# Reading mutations in a minibinder for 2-(hydroxymethyl)glutarate dehydrogenase

The target, bacterial 2-(hydroxymethyl)glutarate dehydrogenase or a portion of it: MYRVGDEIGLGATVKIIHQLLAGVHIAAGAEAMALAARAGIPLDVMYDVVTHAAGNSWMFENRMRHVVDGDYTPKSAVDIFVKDLGLVADTAKALHFPLPLASTALNMFTSASNAGYGKEDDSAVIKIFTGIELPQKQELP

The starting binder, an 86-residue minibinder: GEEEMLAELRRSFGRNPEALRAVAELLMEMYGFATDHPEHLLIFIVGHGPDDLERLIAYFEESDDPNAAYIIRVLRRLLRRKRAAQ

Predicted complex (target, then binder):
């Protein structure tokens, strides 16, 4: 028997469940944008369509902007989601609770970290996909 | 425990509501978090682990906000409690 509230804490549980969604939304957005790139869709076009449609999320809109701009200067790093989705996994294990989507997202962020992108913006998770062309940051004069 | 941390946050931000507003603005920038329920905001703040709290503190260390010093003191106290509980 395990205790949830006293050992894990209500606030910590609320925050980590929020990060479950945030991480899954970033990972899903990255997969969708990578597929669009593979299919030859300009990512600024795909971004505009999604952000004006039901497939949008706050995390998609915020983070996939970075991909469209080619700017992975970290606002929130890949390794933050490795940590947070790891905490989600620990919480779920203690509760014997399955994580079909969050476990996949954790694997994606972990893969990005192992590939050397751990300190880049969490949108850099898109870089785990090969065979695609990503927008490059526009150099300013 | 977490109830004691939450009670301390209620007191600290009750004494300085403008400091809470500044933290809420940062959480809106970081997470898109917006709520009409002050207690939910405090629950979310108390949910930050040590690494997350260090990032919030670092933000306010670079901030020109007139409440930055107060916020840093509150967050450092919370951070110490979080580390002591581990």
């Amino acid at each position: 028997m395990y205790r949830v509230g006293d050992e894990i804490g209500l606030g910590a549980t609320v925050k980590i469940i929020h990060q479950l969604l945030a991480g899954v939304h970033i990972a899903a957005g990255a997969e969708a944008m990578a597929l669009a790139a593979r299919a030859g869709i300009p990512l600024d076009v795909m971004y505009d369509v999604v952000t004006h449609a039901a497939g949008n999320s706050w995390m998609f809109e915020n983070r996939m902007r970075h991909v469209v701009d080619g700017d992975y200067t970290p606002k929130s790093a890949v390794d933050i989601f490795v940590k947070d989705l790891g905490l989600v996994a620990d919480t779920a294990k203690a509760l014997h609770f399955p994580l079909p989507l969050a476990s996949t997202a954790l694997n994606m962020f972990t893969s990005a970290s192992n590939a050397g992108y751990g300190k880049e913006d969490d949108s850099a998770v898109i870089k785990i996909f090969t065979g695609i062309e990503l927008p490059q940051k526009q150099e300013l004069p | 425990g977490e109830e004691e941390m939450l009670a301390e946050l209620r007191r600290s931000f009750g004494r300085n509501p403008e400091a809470l507003r500044a933290v809420a603005e940062l959480l809106m920038e970081m997470y898109g978090f917006a709520t009409d329920h002050p207690e939910h905001l405090l629950i979310f703040i108390v949910g930050h682990g040590p690494d997350d709290l260090e990032r919030l503190i670092a933000y306010f260390e670079e901030s020109d906000d007139p409440n930055a010093a107060y916020i840093i003191r509150v967050l450092r106290r919370l951070l110490r409690r979080k580390r002591a509980a581990q």

The site is mostly helical and mixes the target's nonpolar L10, V14, W58 and I80 with its polar H18 and Q19 and its charged K15, R63, K75, K83 and D84. All structures and binding effects here are inferred by computation, not observed.

Each trial mutates the parent sequence, meaning the best design so far. Mutated residues always belong to the binder, and the partners they touch belong to the target.

## Trial 1

Problem: I43 in helix 3 rests against the target's L10, and R55 in helix 4 against I80. Is the I43E/R55Q variant predicted to bind worse than the parent sequence?

Solution: Yes, it is worse, and its position on the target is uncertain. A charged glutamate may suit the leucine surface poorly, though R55Q could also contribute.

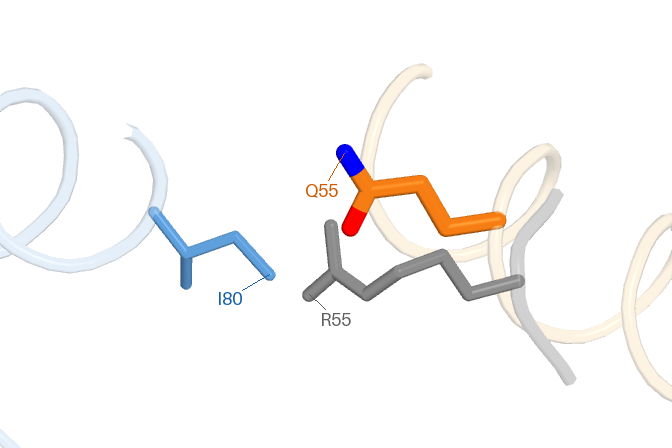
R55Q near the target's I80, with the old side chain gray, the new one orange and target residues blue. Each close-up shows one of several predicted models, with close polar atoms joined by dashes; only those that persist from model to model count as bonds in the text.

## Trial 2

Problem: E2 in helix 1 touches G9 and L10 and hydrogen-bonds to the backbone of L10, G11 and A12. F44 in helix 3 lies against K15 and H18. Hypothetically, would E2T/F44Y make predicted binding worse or better?

Solution: Worse. No reliable placement emerges. Threonine lacks glutamate's reach and charge, while tyrosine adds a hydroxyl that may not fit.

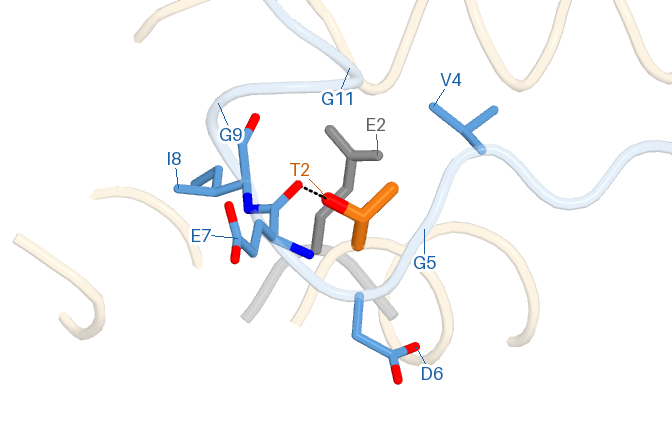
E2T beside the target's E7, I8, G9 and G11.

## Trial 3

Problem: E2 holds the target's L10–A12 backbone, and the loop residue H48 leans on K15. What happens to predicted affinity with E2Y/H48W?

Solution: It falls sharply, leaving the new contacts unclear. Tyrosine cannot imitate a carboxylate accepting backbone hydrogen bonds, and tryptophan may crowd K15.

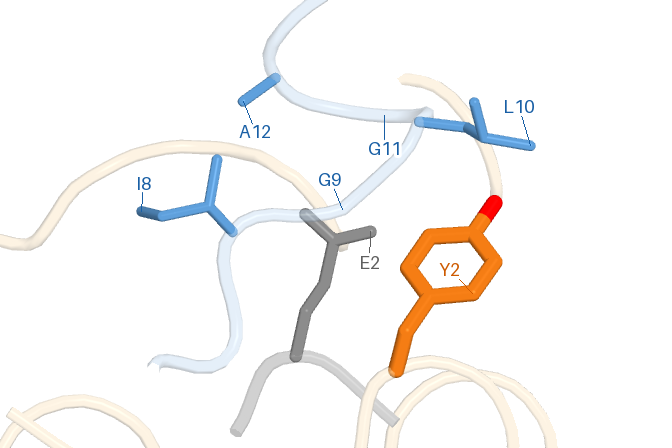
E2Y with the target's I8 through A12.

## Trial 4

Problem: D52 in helix 4 forms salt bridges with K15 and K83, close to the like-charged D84. R55 touches I80. Is D52Q/R55M predicted to bind worse than the parent sequence?

Solution: Yes, far worse, without a dependable binding arrangement. Neutralizing position 52 removes any repulsion from D84, but probably sacrifices more in attraction to the lysines.

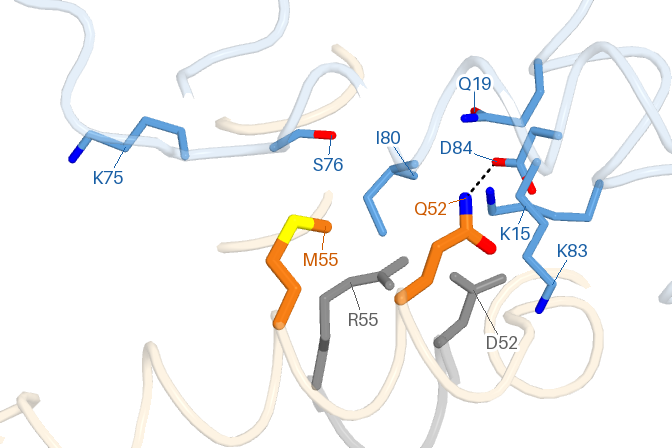
D52Q/R55M with the target's K15, I80, K83 and D84.

## Trial 5

Problem: E29 in helix 2 only grazes W58, and G47 in helix 3 brushes G11, A12 and K15. Would E29M/G47V make modelled binding worse or better?

Solution: Much worse, and the binder cannot be placed with confidence. Glycine may let the helix approach where a branched valine would collide, although losing E29's charge could also matter.

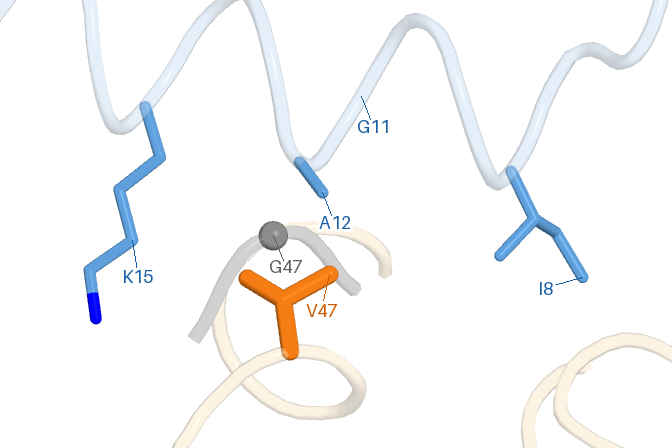
G47V near the target's I8, G11, A12 and K15.

## Trial 6

Problem: M28 in helix 2 makes glancing contact with W58, while T35 in a loop has no consistent partner. What happens to predicted affinity with M28A/T35S?

Solution: It rises, and this variant becomes the parent sequence. A28 still only grazes W58, and S35 remains unengaged. Nearby, the backbone of the binder's E29 gains a hydrogen bond to R63, and that of M30 bonds to R63 and S76. The binder also gives up the E2–A12 bond and the Y31–H18 and I43–L10 contacts. Smaller side chains may let helix 2 settle differently, but neither mutation can be credited alone.

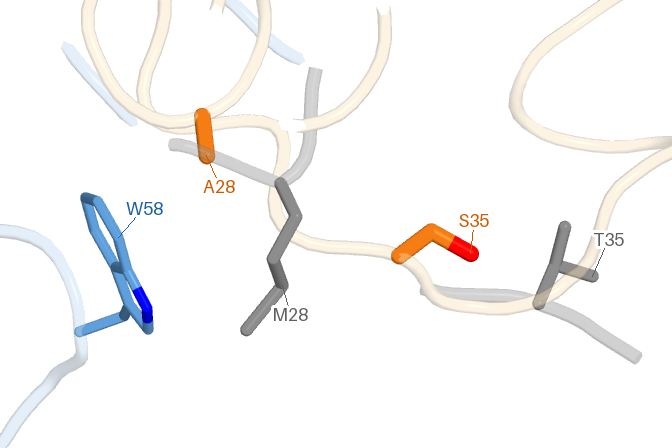
M28A/T35S with the target's W58.

## Trial 7

Problem: Y31 in helix 2 now lies against K15 and Q19, and H48 also touches K15. Is Y31Q/H48D predicted to bind worse than the parent sequence?

Solution: Yes, far worse, with no trustworthy pose. Aspartate could attract K15, but glutamine gives up the broad ring that probably helps seat helix 2.

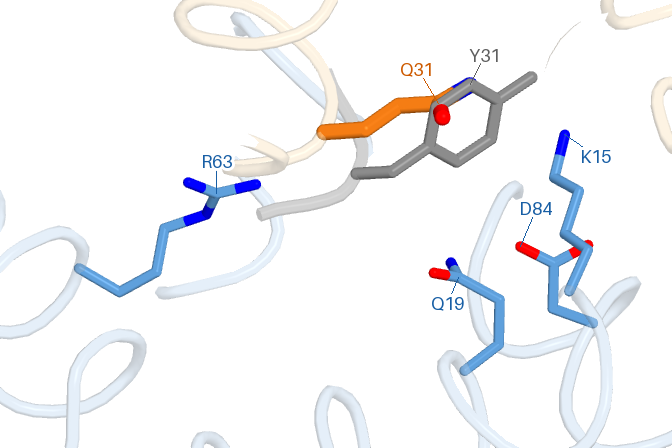
Y31Q among the target's K15, Q19, R63 and D84.

## Trial 8

Problem: Y31 meets K15 and Q19, while I43 now rests on V14. Hypothetically, would Y31E/I43M make predicted binding worse or better?

Solution: Much worse, and the docking is uncertain. Methionine keeps position 43 nonpolar, so suspicion falls again on losing the ring at 31, though it is not tested alone.

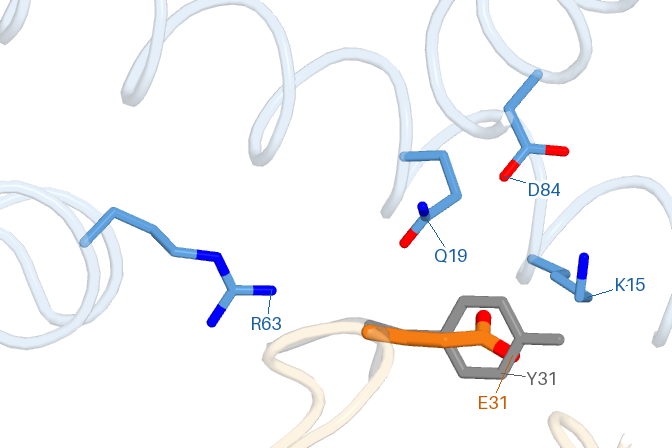
Y31E overlaid on the parent's pose, with the target's K15, Q19, R63 and D84.

## Trial 9

Problem: E29 forms a salt bridge with K75 and a backbone hydrogen bond to R63. H48 leans on K15. What happens to predicted affinity with E29Q/H48D?

Solution: It falls. Q29 keeps only a hydrogen bond to K75, while D48 gains a salt bridge with K15. Neighbors shift too: the binder's Y31 trades K15 for H18 and hydrogen-bonds to Q19, and E2 regains A12, but the M30–S76 bond and F33–H18 contact vanish. The new charge pair apparently cannot repay the losses.

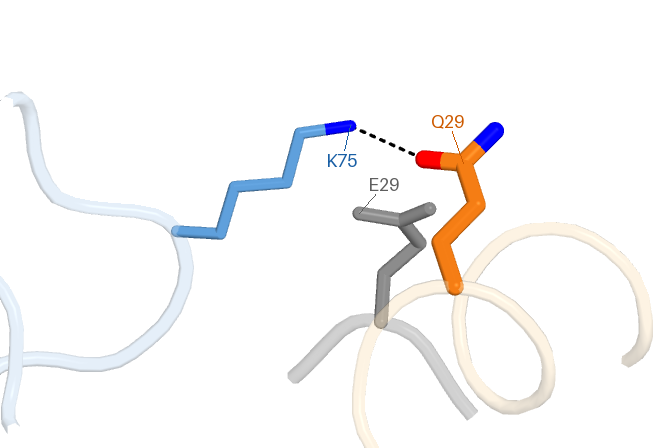
E29Q beside the target's K75.

## Trial 10

Problem: The loop residue A34 sits against W58, and D52 bridges K15 and K83. Is A34E/D52E predicted to bind worse than the parent sequence?

Solution: Yes, it is worse. E34 hydrogen-bonds to W58, and E52 keeps both salt bridges, still near D84. These contacts do not explain the decline, though the longer side chains might fit less comfortably.

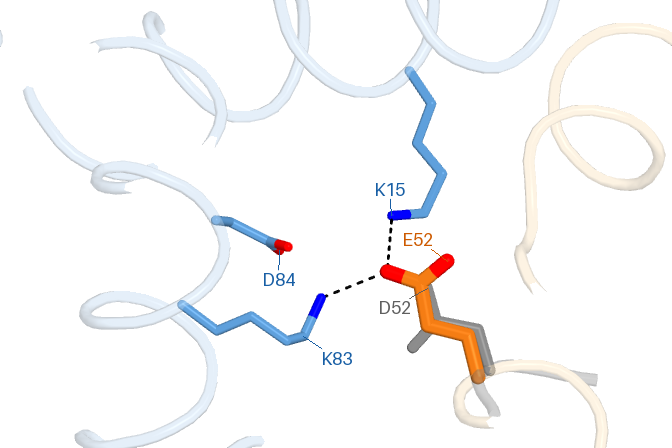
D52E with the target's K15, K83 and D84.

## Trial 11

Problem: E2 touches G9 and L10 and bonds to the backbone of L10 and G11. A34 rests on W58. Would E2H/A34N make modelled binding worse or better?

Solution: Worse. H2 retains only the L10 contact and G11 bond, and N34 disengages from W58. The binder's Y31 picks up H18, but E29 and M30 lose their backbone bonds to R63 and S76. Both mutated sites seem to loosen.

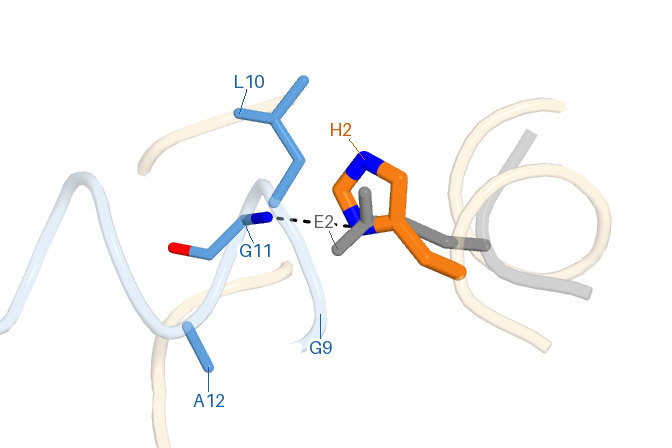
E2H with the target's G9 through A12.

## Trial 12

Problem: Y31 covers K15 and Q19, and the loop residue F33 lies against H18. What happens to predicted affinity with Y31Q/F33H?

Solution: It drops steeply. Q31 merely skims K15, H18, Q19 and their surroundings, and H33 hardly reaches H18. This surface seems to prefer broad, hydrophobic rings to smaller polar groups.

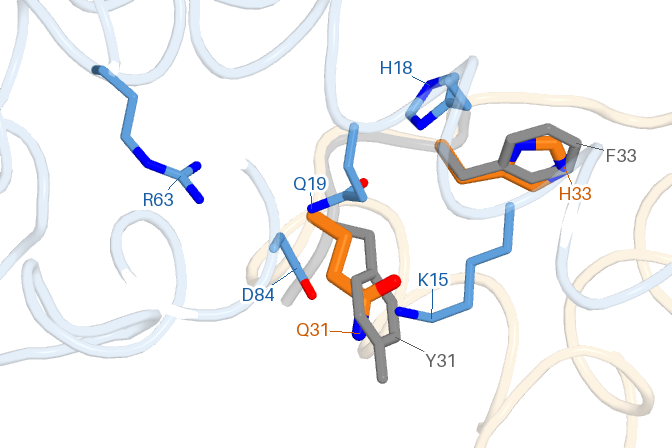
Y31Q/F33H with the target's K15, H18, Q19, R63 and D84.

## Trial 13

Problem: E2 bonds to the target's L10–G11 backbone, and F44 presses against K15 and H18. Is E2Y/F44W predicted to bind worse than the parent sequence?

Solution: Yes, far worse, with no convincing placement. Tyrosine again removes the carboxylate, and tryptophan may be too large for phenylalanine's space.

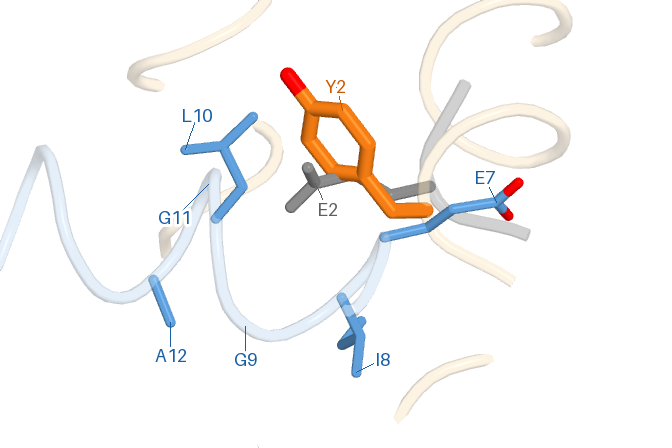
E2Y beside the target's E7 through A12.

## Trial 14

Problem: F44 and D52 both engage K15, with F44 also touching H18 and D52 pairing with K83. Hypothetically, would F44L/D52M make predicted binding worse or better?

Solution: Much worse, and the contacts cannot be trusted. K15 plausibly loses two kinds of support: a flat ring alongside it and a negative charge at its tip.

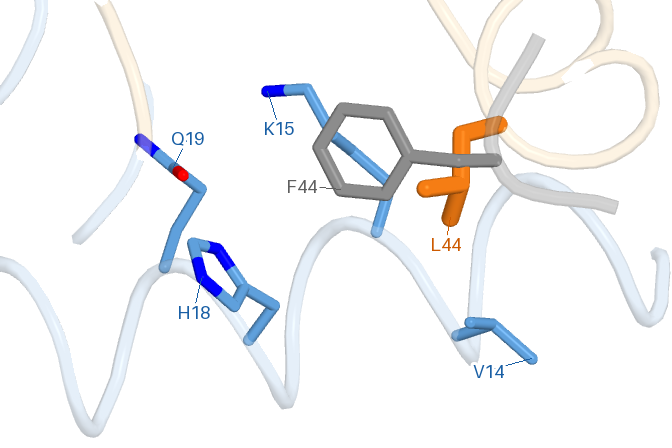
F44L with the target's V14, K15, H18 and Q19.

## Trial 15

Problem: E2 accepts hydrogen bonds from the target's backbone, and A28 lightly touches W58. What happens to predicted affinity with E2K/A28N?

Solution: It falls a long way, and the binding arrangement is unresolved. Lysine's amino group cannot accept those bonds, and asparagine may be too large or polar beside W58.

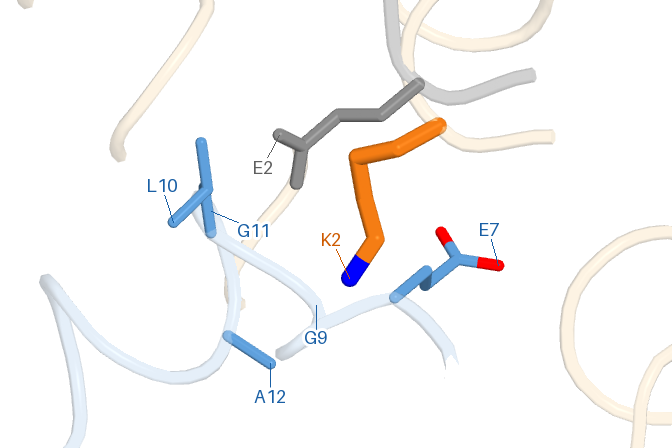
E2K near the target's E7 and G9 through A12.

## Trial 16

Problem: F33 lies against H18, and I43 against V14. Is F33V/I43L predicted to bind worse than the parent sequence?

Solution: Yes, it is worse. L43 reaches L10 and G11 as well as V14, but V33 has no lasting partner. The missing ring against H18 may outweigh leucine's wider contact.

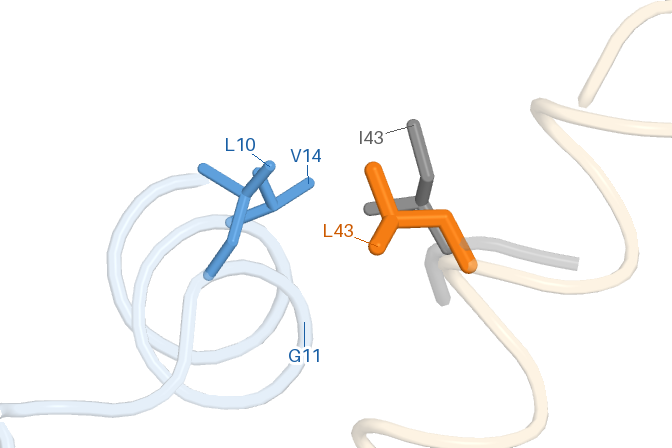
I43L with the target's L10, G11 and V14.

## Trial 17

Problem: E29 pairs with K75 and bonds through its backbone to R63, while D52 pairs with K15 and K83. Would E29T/D52N make modelled binding worse or better?

Solution: Much worse, leaving the binder's position in doubt. Asparagine preserves aspartate's shape, but both replacements are neutral, so lost attraction to the lysines is the likely cost.

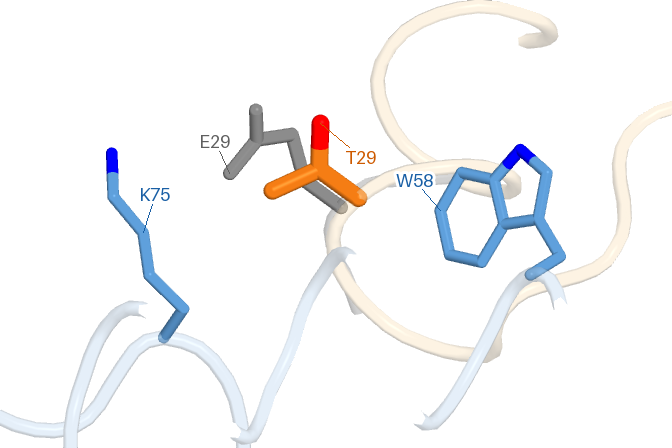
E29T with the target's W58 and K75.

## Trial 18

Problem: M5 in helix 1 has no regular target contact, and H48 leans on K15. What happens to predicted affinity with M5Q/H48Q?

Solution: It rises, and both mutations join the parent sequence. Q48 stays against K15 and adds a hydrogen bond to it, while Q5 remains unengaged. The binder's M30 and Y31 gain contact with I80, although M30 loses its bond to R63. Glutamine may offer K15 both a long flank and an acceptor, a combination the short aspartate and bulky tryptophan lack. M5Q could also help indirectly.

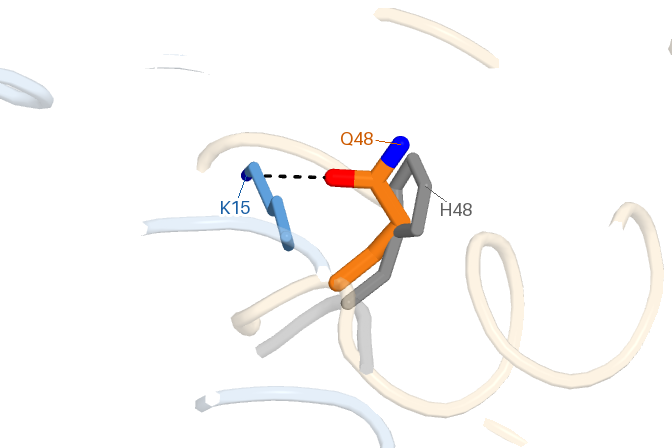
H48Q beside the target's K15.

## Trial 19

Problem: Y31 touches K15, Q19 and I80, while L56 in helix 4 has no stable target partner. Is Y31W/L56M predicted to bind worse than the parent sequence?

Solution: No, it is better, and both mutations are kept. W31 rests on Q19 and hydrogen-bonds to it through the backbone, giving up K15 and I80. M56 stays out of contact. The result fits a preference for a large aromatic at 31, though L56M might contribute through the binder's own packing.

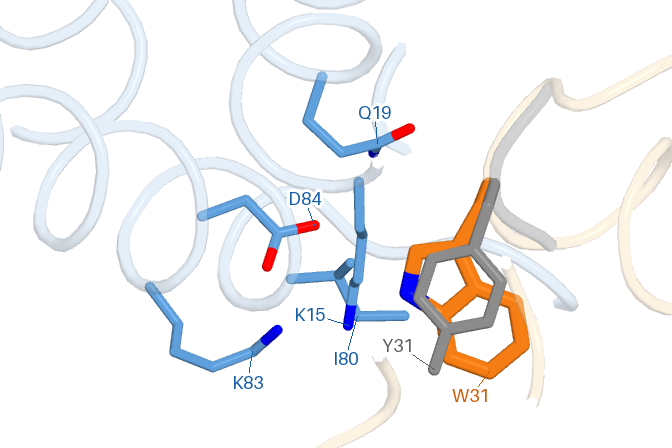
Y31W among the target's K15, Q19, I80, K83 and D84.

## What this target wants

The best design carries M5Q/M28A/Y31W/T35S/H48Q/L56M. It is predicted to bind far better than the start, with a confidently modelled interface.

Its sequence: GEEEQLAELRRSFGRNPEALRAVAELLAEMWGFASDHPEHLLIFIVGQGPDDLERMIAYFEESDDPNAAYIIRVLRRLLRRKRAAQ

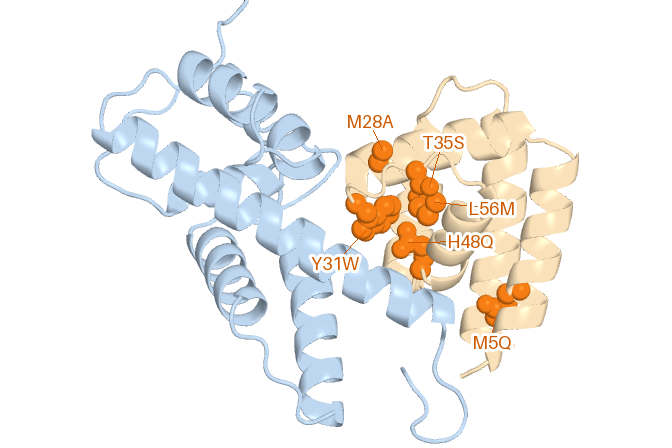
The final complex, with the target pale blue, the binder pale orange and side chains that differ from the start as orange spheres.

Because mutations come in pairs, each preference is an inference. The predictions favor acidic binder residues at three anchors: E2 at the target's L10–G11 backbone, E29 beside K75, and D52 between K15 and K83. Around the target's K15, H18 and Q19, they favor aromatic rings at binder positions 31, 33 and 44, with tryptophan at 31 and phenylalanine at the others, plus glutamine at 48 to bond with K15.

Small binder residues appear to suit close approaches: A28 and A34 against the target's W58, and G47 near G11. Nonpolar I43 covers the target's V14. The binder's M30 and R55 meet I80, its M30 and Y59 meet K75, and its backbone at 29 and 30 bonds to R63, with 30 also reaching S76.

The predictions argue against neutralizing the acidic anchors, replacing the rings with smaller side chains, or enlarging the alanines and glycine. An added salt bridge or hydrogen bond is not enough to improve modelled binding when the surrounding fit suffers.